User: The target is a bacterial acetyltransferase: MLYDFVNFYLDKPGAEIVIGDRTYINRRTEIMCKQSVVIGSDCAISWDVVITDTDYHQITGLDANGSVMNDDAKPVRIGNHVWIGCRAIILKGVTIGSGAIVAAGSVVTKDVPAGTLVAGVPAKVVKHDVHWT

The starting nanobody, numbered sequentially along its chain, is: DVQLVESGGGLVQAGGSLRLSCAASGFTFSDFEMYWGRQAPGKGREWVSGIASDGGGKAYASSVKGRFTISRDNAKNTLYLQMNNLKPEDTALYYCARRDEHDKDRLYWGQGTQVTVSS

Backbone model:
Amino acid sequence: MLYDFVNFYLDKPGAEIVIGDRTYINRRTEIMCKQSVVIGSDCAISWDVVITDTDYHQITGLDANGSVMNDDAKPVRIGNHVWIGCRAIILKGVTIGSGAIVAAGSVVTKDVPAGTLVAGVPAKVVKHDVHWT
Amino acid sequence: DVQLVESGGGLVQAGGSLRLSCAASGFTFSDFEMYWGRQAPGKGREWVSGIASDGGGKAYASSVKGRFTISRDNAKNTLYLQMNNLKPEDTALYYCARRDEHDKDRLYWGQGTQVTVSS
Repeated sequence: MLYDFVNFYLDKPGAEIVIGDRTYINRRTEIMCKQSVVIGSDCAISWDVVITDTDYHQITGLDANGSVMNDDAKPVRIGNHVWIGCRAIILKGVTIGSGAIVAAGSVVTKDVPAGTLVAGVPAKVVKHDVHWT
Repeated sequence: DVQLVESGGGLVQAGGSLRLSCAASGFTFSDFEMYWGRQAPGKGREWVSGIASDGGGKAYASSVKGRFTISRDNAKNTLYLQMNNLKPEDTALYYCARRDEHDKDRLYWGQGTQVTVSS
């Protein structure tokens, strides 16, 4: 469906966004894609959301295992029938399961299980087995 | 005047290919993200694909991913849609679009080019 559509902040060649059927994306929502952002069907993505598969600037150092830290981009995957509230931020590498709800203003740093409601900064699971229409 | 003129539509059998073009004039083409949309008989207009102003990043509806390829030639002020493995469901009037300069919530549309895919 053709709606008010997002601005691409796309790094050069190879970056790709895929958006499923009947997904609605509202005003001023930004998808910052260096590698890959895939959004499923029948999603409702509200205004002023940021979805990014990159930190834009690299964080370097060693992780807890002593390995060199930081990959520049990690794909974002959003399932089907996901509701993302306004001004939410979806960070790199996050998978959001189908039927999930992201409360307005949340910062999602980790995967969201299907059919759950998450809220907060950082977002945490607040409810299970949610439904929306 | 901003003008977007689509061409390249036609009648094609299922499994066939077409390449659509959109000639742009009246604005600095390389400054704008560009989009393809389509409208099937009895349906609302749907988004098909988008491309960043420099041609680097691309976006697709999942129904066309892997079959359609958006591209642009900024030196020629032309947007393209290569459509492969066409299906009867792809039958529609195809439009190119540019975002409105002052109202980022609006798109400026061409008049469209008809694509008809027969079984």

All structures and binding changes here are computed predictions, not experimental observations.

What does the binder mutation Arg99→Trp do in the first round?

Expert: It is predicted to weaken binding, so the starting design remains the reference. Arg99, in CDR3, hydrogen-bonds to the backbone of target Val6. Tryptophan loses that bond and only grazes target Asn7, apparently a poor exchange.

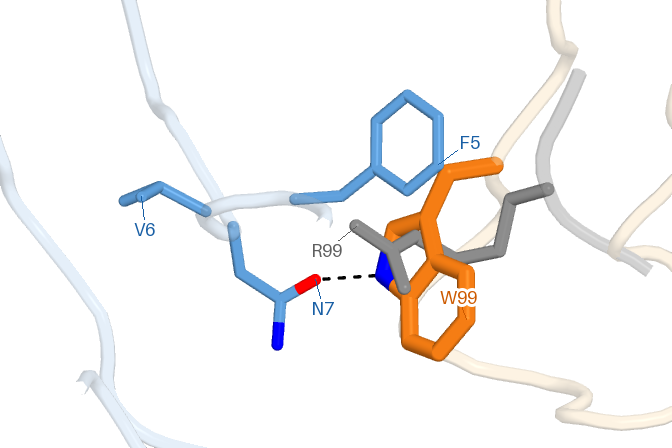
Arg99→Trp is shown with the old side chain gray, the new one orange, and target Phe5, Val6 and Asn7 blue. Each close-up shows one of several predicted models, with close polar atoms joined by dashes; a bond that most other predictions lack is treated as absent in the text.

User: What about Lys58→Asp, in CDR2?

Expert: Computed binding goes down sharply. Lys58 forms a backbone-to-backbone hydrogen bond with target Ile17, but with aspartate the binder cannot be placed reliably. A negative charge may be unwelcome here, or aspartate may disfavor strand-like pairing.

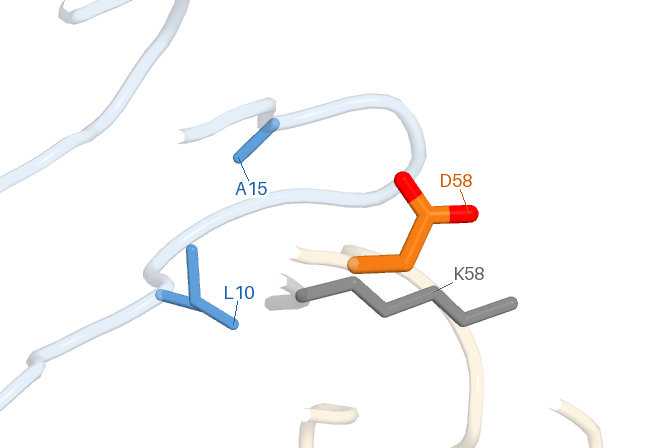
Lys58→Asp is shown beside target Leu10 and Ala15.

User: And Lys58→Arg?

Expert: Predicted binding is about the same, so lysine stays. Arginine preserves the positive charge and the backbone bond to target Ile17. It adds a backbone bond to target Ala15, and binder Ser63 bonds to target Asp21, without evident benefit.

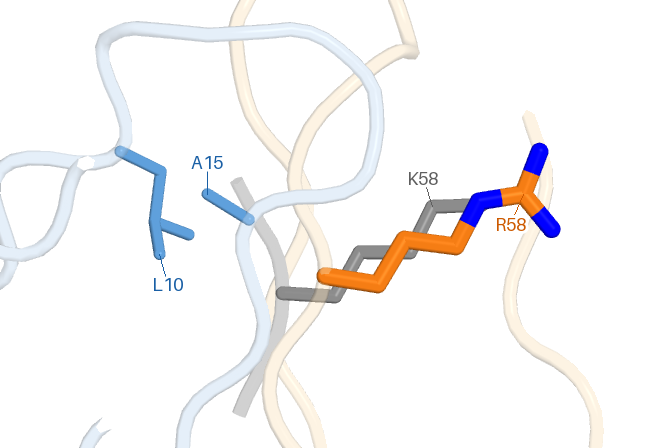
Lys58→Arg is shown beside target Leu10 and Ala15.

User: How does Glu33→Ile fare?

Expert: Computed binding hardly moves, and the reference stands. Both side chains at this CDR1 position only brush target Phe8, so the more hydrophobic isoleucine finds no extra packing.

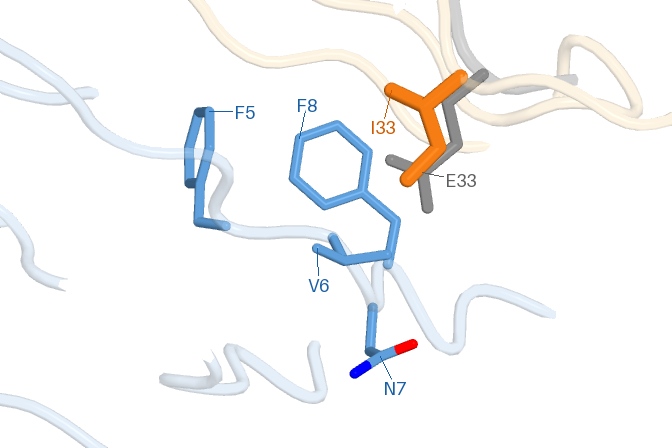
Glu33→Ile appears with target Phe5 through Phe8.

User: What happens with Lys58→Trp + Asp105→Lys?

Expert: The pair is computed to be strongly unfavorable. The reference has the Lys58 backbone bond to target Ile17 and a salt bridge from Asp105, in CDR3, to target Arg27. The mutant has no dependable binding arrangement. Bulk at 58 or charge repulsion at 105 could contribute, but this round cannot separate them.

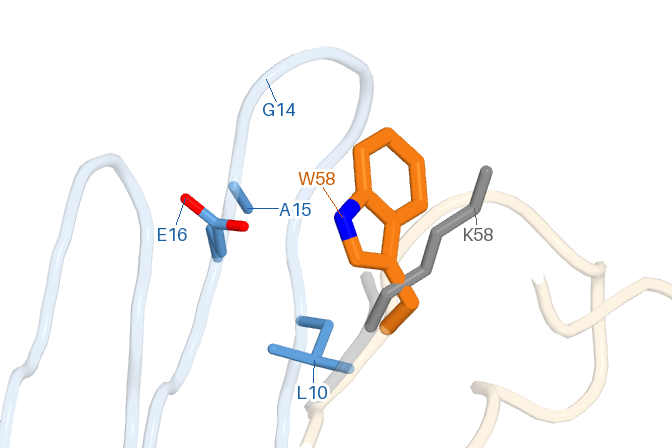
Lys58→Trp appears with target Leu10, Gly14, Ala15 and Glu16.

User: And Glu33→Gln + Lys104→Arg?

Expert: This design is predicted to bind more tightly and becomes the reference. Where glutamate only brushed target Phe8, Gln33 rests against it and hydrogen-bonds to its backbone. In CDR3, Lys104 had no stable contact, while Arg104 lightly touches target Asp4, Asn7 and Tyr9. The gain belongs to the pair, since neither mutation is tested alone here.

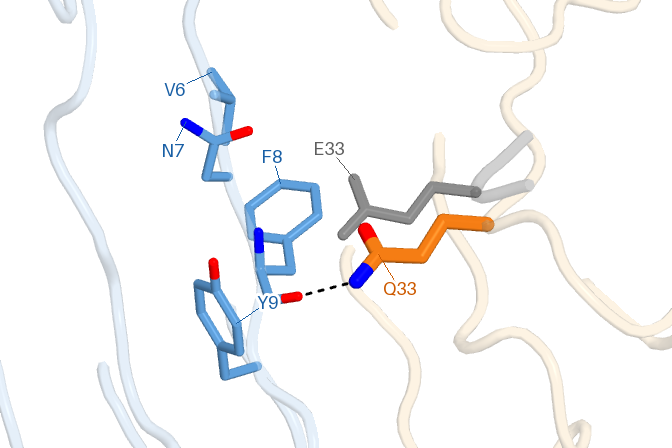
Glu33→Gln is drawn with target Val6 through Tyr9.

User: What does Glu101→Arg do?

Expert: It is computed to be roughly neutral and is not kept. Neither residue at this CDR3 position holds a contact with the target, which probably explains why reversing the charge matters so little.

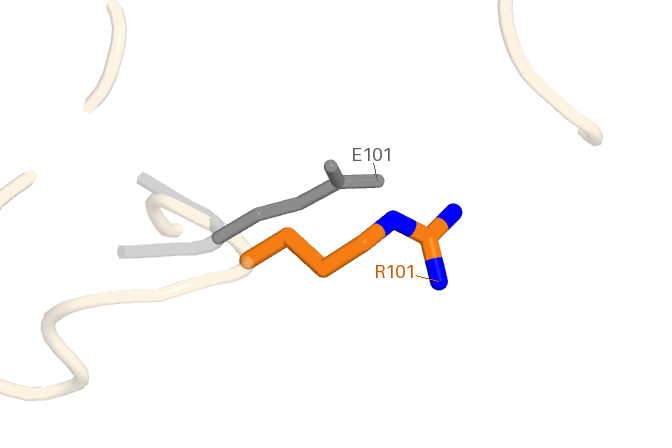
Glu101→Arg is shown with no target residue near enough to draw.

User: How about Lys58→Gly?

Expert: Predicted binding stays level, and the reference keeps lysine. Its backbone bonds to target Ala15 and Ile17 survive with glycine, suggesting that the main chain does the work here. Elsewhere, binder Tyr35 gains packing against target Phe5, while binder Gly56 loses its backbone bond to target Gly14.

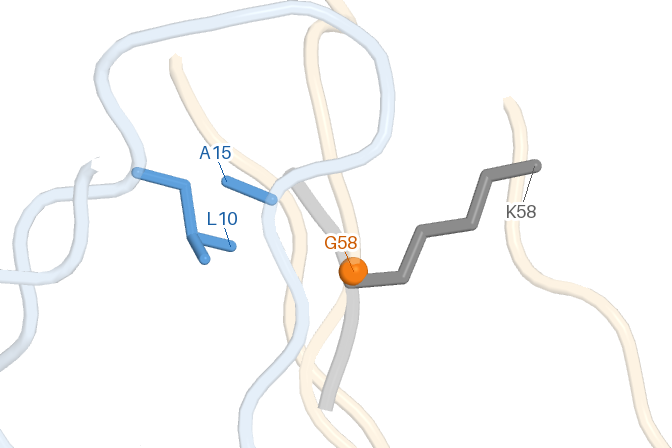
Lys58→Gly is drawn with target Leu10 and Ala15.

User: What comes of Asp54→Ser?

Expert: Computed binding goes up, making this the new reference. Asp54, in CDR2, had no lasting contact, whereas serine hydrogen-bonds to target Asp11, with backbone bonding as well. A small neutral hydroxyl can plausibly approach a carboxylate that would repel aspartate.

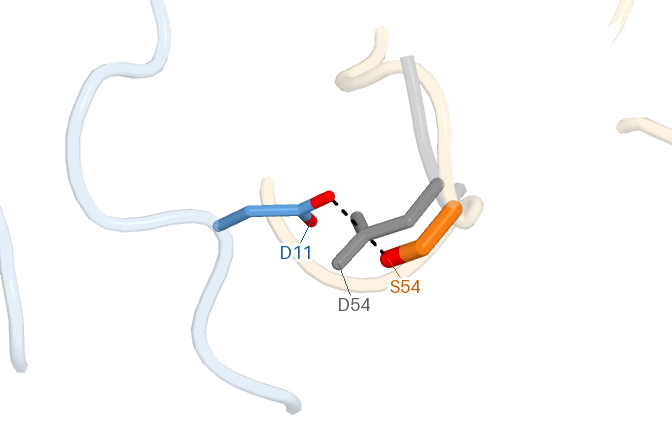
Asp54→Ser is shown next to target Asp11.

User: And Gly57→Arg?

Expert: It is predicted to weaken binding greatly. Gly57, in CDR2, skims target Asp11, Lys12 and Ala15, and with arginine no convincing complex emerges. The site may lack room for a side chain, or the loop may need glycine's flexibility.

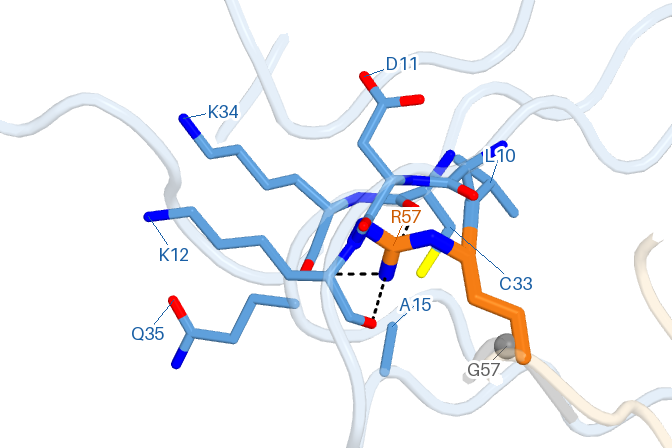
Gly57→Arg appears among target residues including Leu10, Asp11, Lys12 and Ala15.

User: What about Ala52→Tyr + Asp105→Asn?

Expert: This variant is predicted to bind more weakly and is set aside. Ala52, in CDR2, lies against target Asp11, while tyrosine meets target Phe8 instead. Asn105 gives up aspartate's packing and salt bridge with target Arg27, leaving a faint touch. Either change could be responsible.

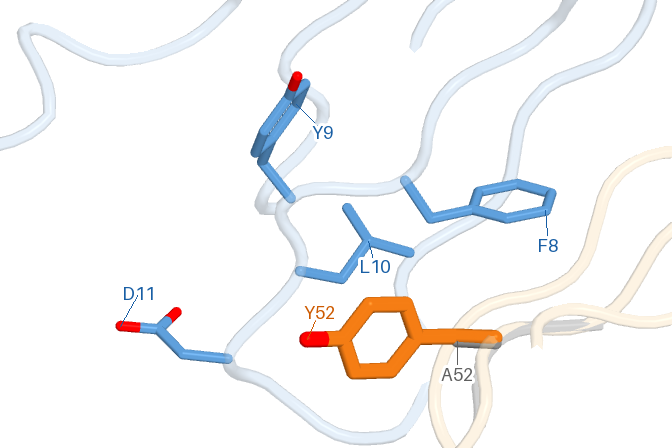
Ala52→Tyr is drawn with target Phe8 through Asp11.

User: How does Ala59→Ser do?

Expert: Computed binding is essentially unchanged, so alanine stays. Serine at this CDR2 position keeps the packing against target Phe8 and Ile17 and adds target Val6. Binder Tyr35 and Trp47 also reach that valine, and Tyr35 meets target Phe5. The contacts do not explain why nothing is gained.

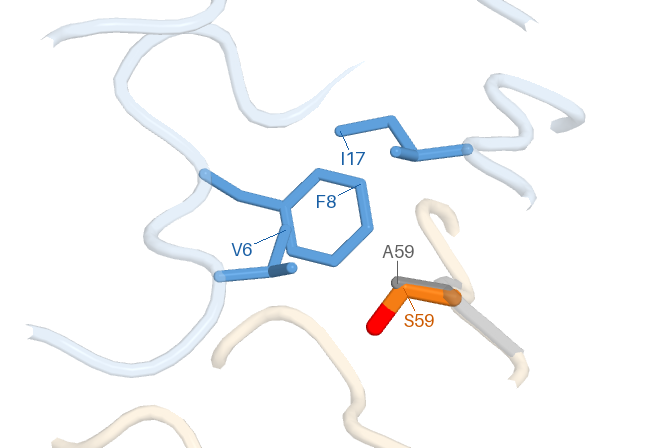
Ala59→Ser is shown with target Val6, Phe8 and Ile17.

User: What does the reversal Gln33→Glu do?

Expert: It is computed to be unfavorable, so glutamine stays. Glutamate still leans on target Phe8 but loses the hydrogen bond to its backbone, and a new bond from binder Asp105 to the backbone of target Arg28 does not compensate. This round isolates Gln33, whose advantage is probably that its amide can donate a hydrogen bond, as a carboxylate cannot.

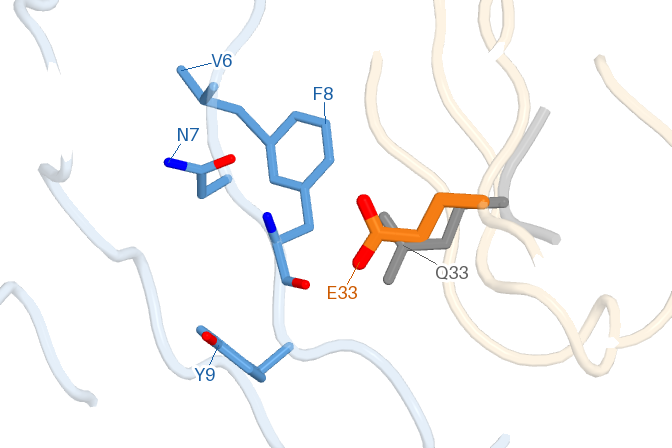
Gln33→Glu appears with target Val6 through Tyr9.

User: And Lys58→Tyr?

Expert: Computed binding goes down. The backbone bonds to target Ala15 and Ile17 persist, but binder Tyr60 loses its packing against target Glu16. Although this position tolerates having no side chain, an aromatic ring may disturb its neighbors.

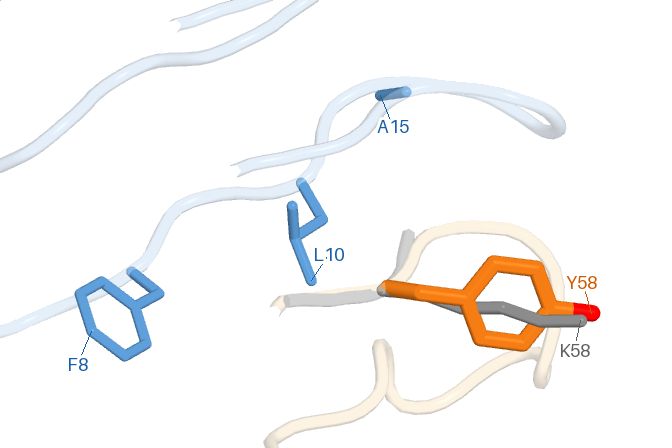
Lys58→Tyr is drawn with target Phe8, Leu10 and Ala15.

User: What happens with Asp105→Trp?

Expert: It is predicted to strengthen binding and joins the reference. Aspartate's packing and salt bridge with target Arg27 give way to tryptophan lying against target Phe5, Asn7 and Arg28. Binder Arg106 also settles against target Phe5, while binder Ala59 loses contact with target Phe8. The broad ring likely buries enough surface to outweigh the lost charge pair.

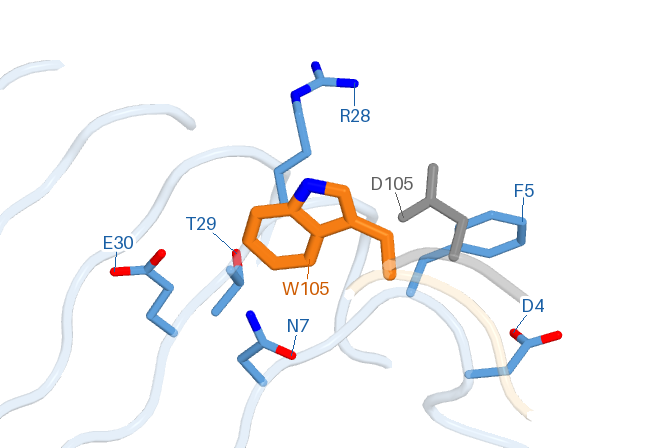
Asp105→Trp is shown with the old binder laid onto the new pose, near target residues including Phe5, Asn7 and Arg28.

User: How about Gln33→Ala + Ser54→Glu?

Expert: The design is predicted to bind far more weakly. In the reference, Gln33 bonds to the backbone of target Phe8, and Ser54 now only grazes target Asp11. Neither replacement holds a contact. Binder Arg45 and Trp47 also lose interactions across target Met1, Leu2 and Tyr3, although binder Ser62 and Arg99 gain hydrogen bonds to target Asp21 and Asn7, respectively. Removing the amide and returning an acid near target Asp11 may both hurt.

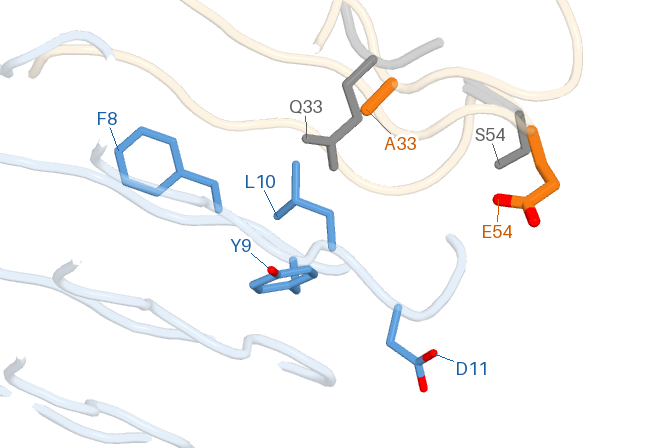
Gln33→Ala + Ser54→Glu appears with target Phe8 through Asp11.

User: And Gly57→Ile + Ala59→Tyr?

Expert: Computed binding goes down steeply, and the reference stands. Gly57 lightly touches target Leu10, Lys12, Gly14 and Ala15, and Ala59 sits against target Ile17. With both enlarged, the binder has no reliable placement. Crowding is plausible, though neither mutation can be singled out.

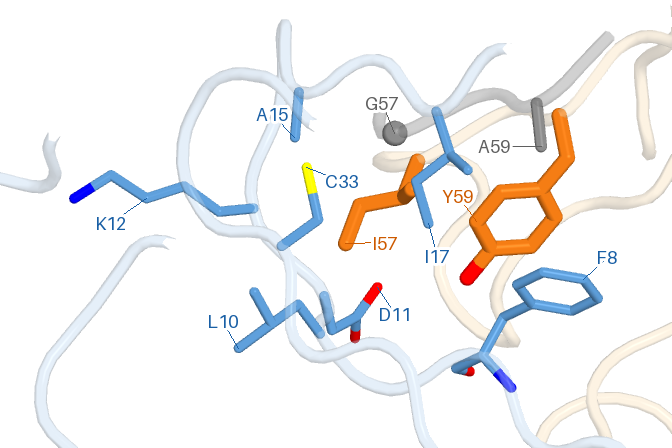
Gly57→Ile + Ala59→Tyr is drawn among target residues including Leu10, Lys12, Ala15 and Ile17.

User: Which design comes out best, and what does this target want from a binder?

Expert: The best carries Glu33→Gln + Asp54→Ser + Lys104→Arg + Asp105→Trp and is predicted to bind far more tightly than the start, with a confidently modelled interface. Its sequence is: DVQLVESGGGLVQAGGSLRLSCAASGFTFSDFQMYWGRQAPGKGREWVSGIASSGGGKAYASSVKGRFTISRDNAKNTLYLQMNNLKPEDTALYYCARRDEHDRWRLYWGQGTQVTVSS

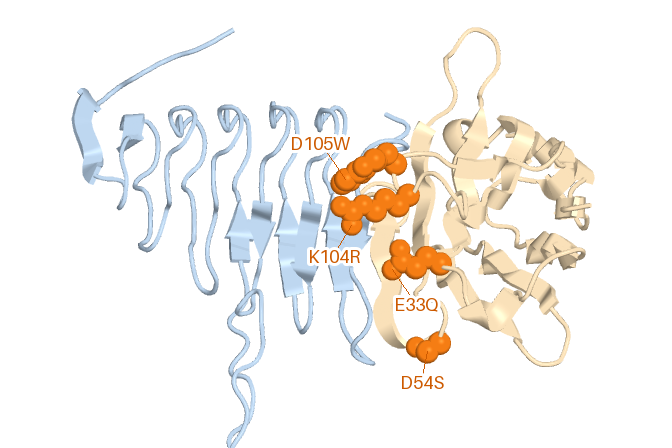
The whole complex shows the target in pale blue and the binder in pale orange, with side chains that differ from the start as orange spheres.

The predictions favor backbone pairing of binder Gly56, Lys58, Tyr60 and Ser62 with target Gly14, Ala15, Ile17 and Ile19, alongside a salt bridge from binder Lys65 to target Glu16. The binder's framework residues Arg45, Trp47 and Trp109 gather around target Leu2, while its Arg99 bonds to the backbone of target Asp4 and Val6.

On the binder, they favor a neutral hydrogen-bond donor at 33, a small uncharged polar residue at 54, a broad aromatic at 105, and keeping Gly57 and Arg99. Position 59 accepts alanine or serine, and 58 accepts lysine, arginine or glycine. The separate value of Arg104 is unknown. They argue against acidic residues at 33, 54 and 58, aromatic rings at 58 and 99, and bulk at 57.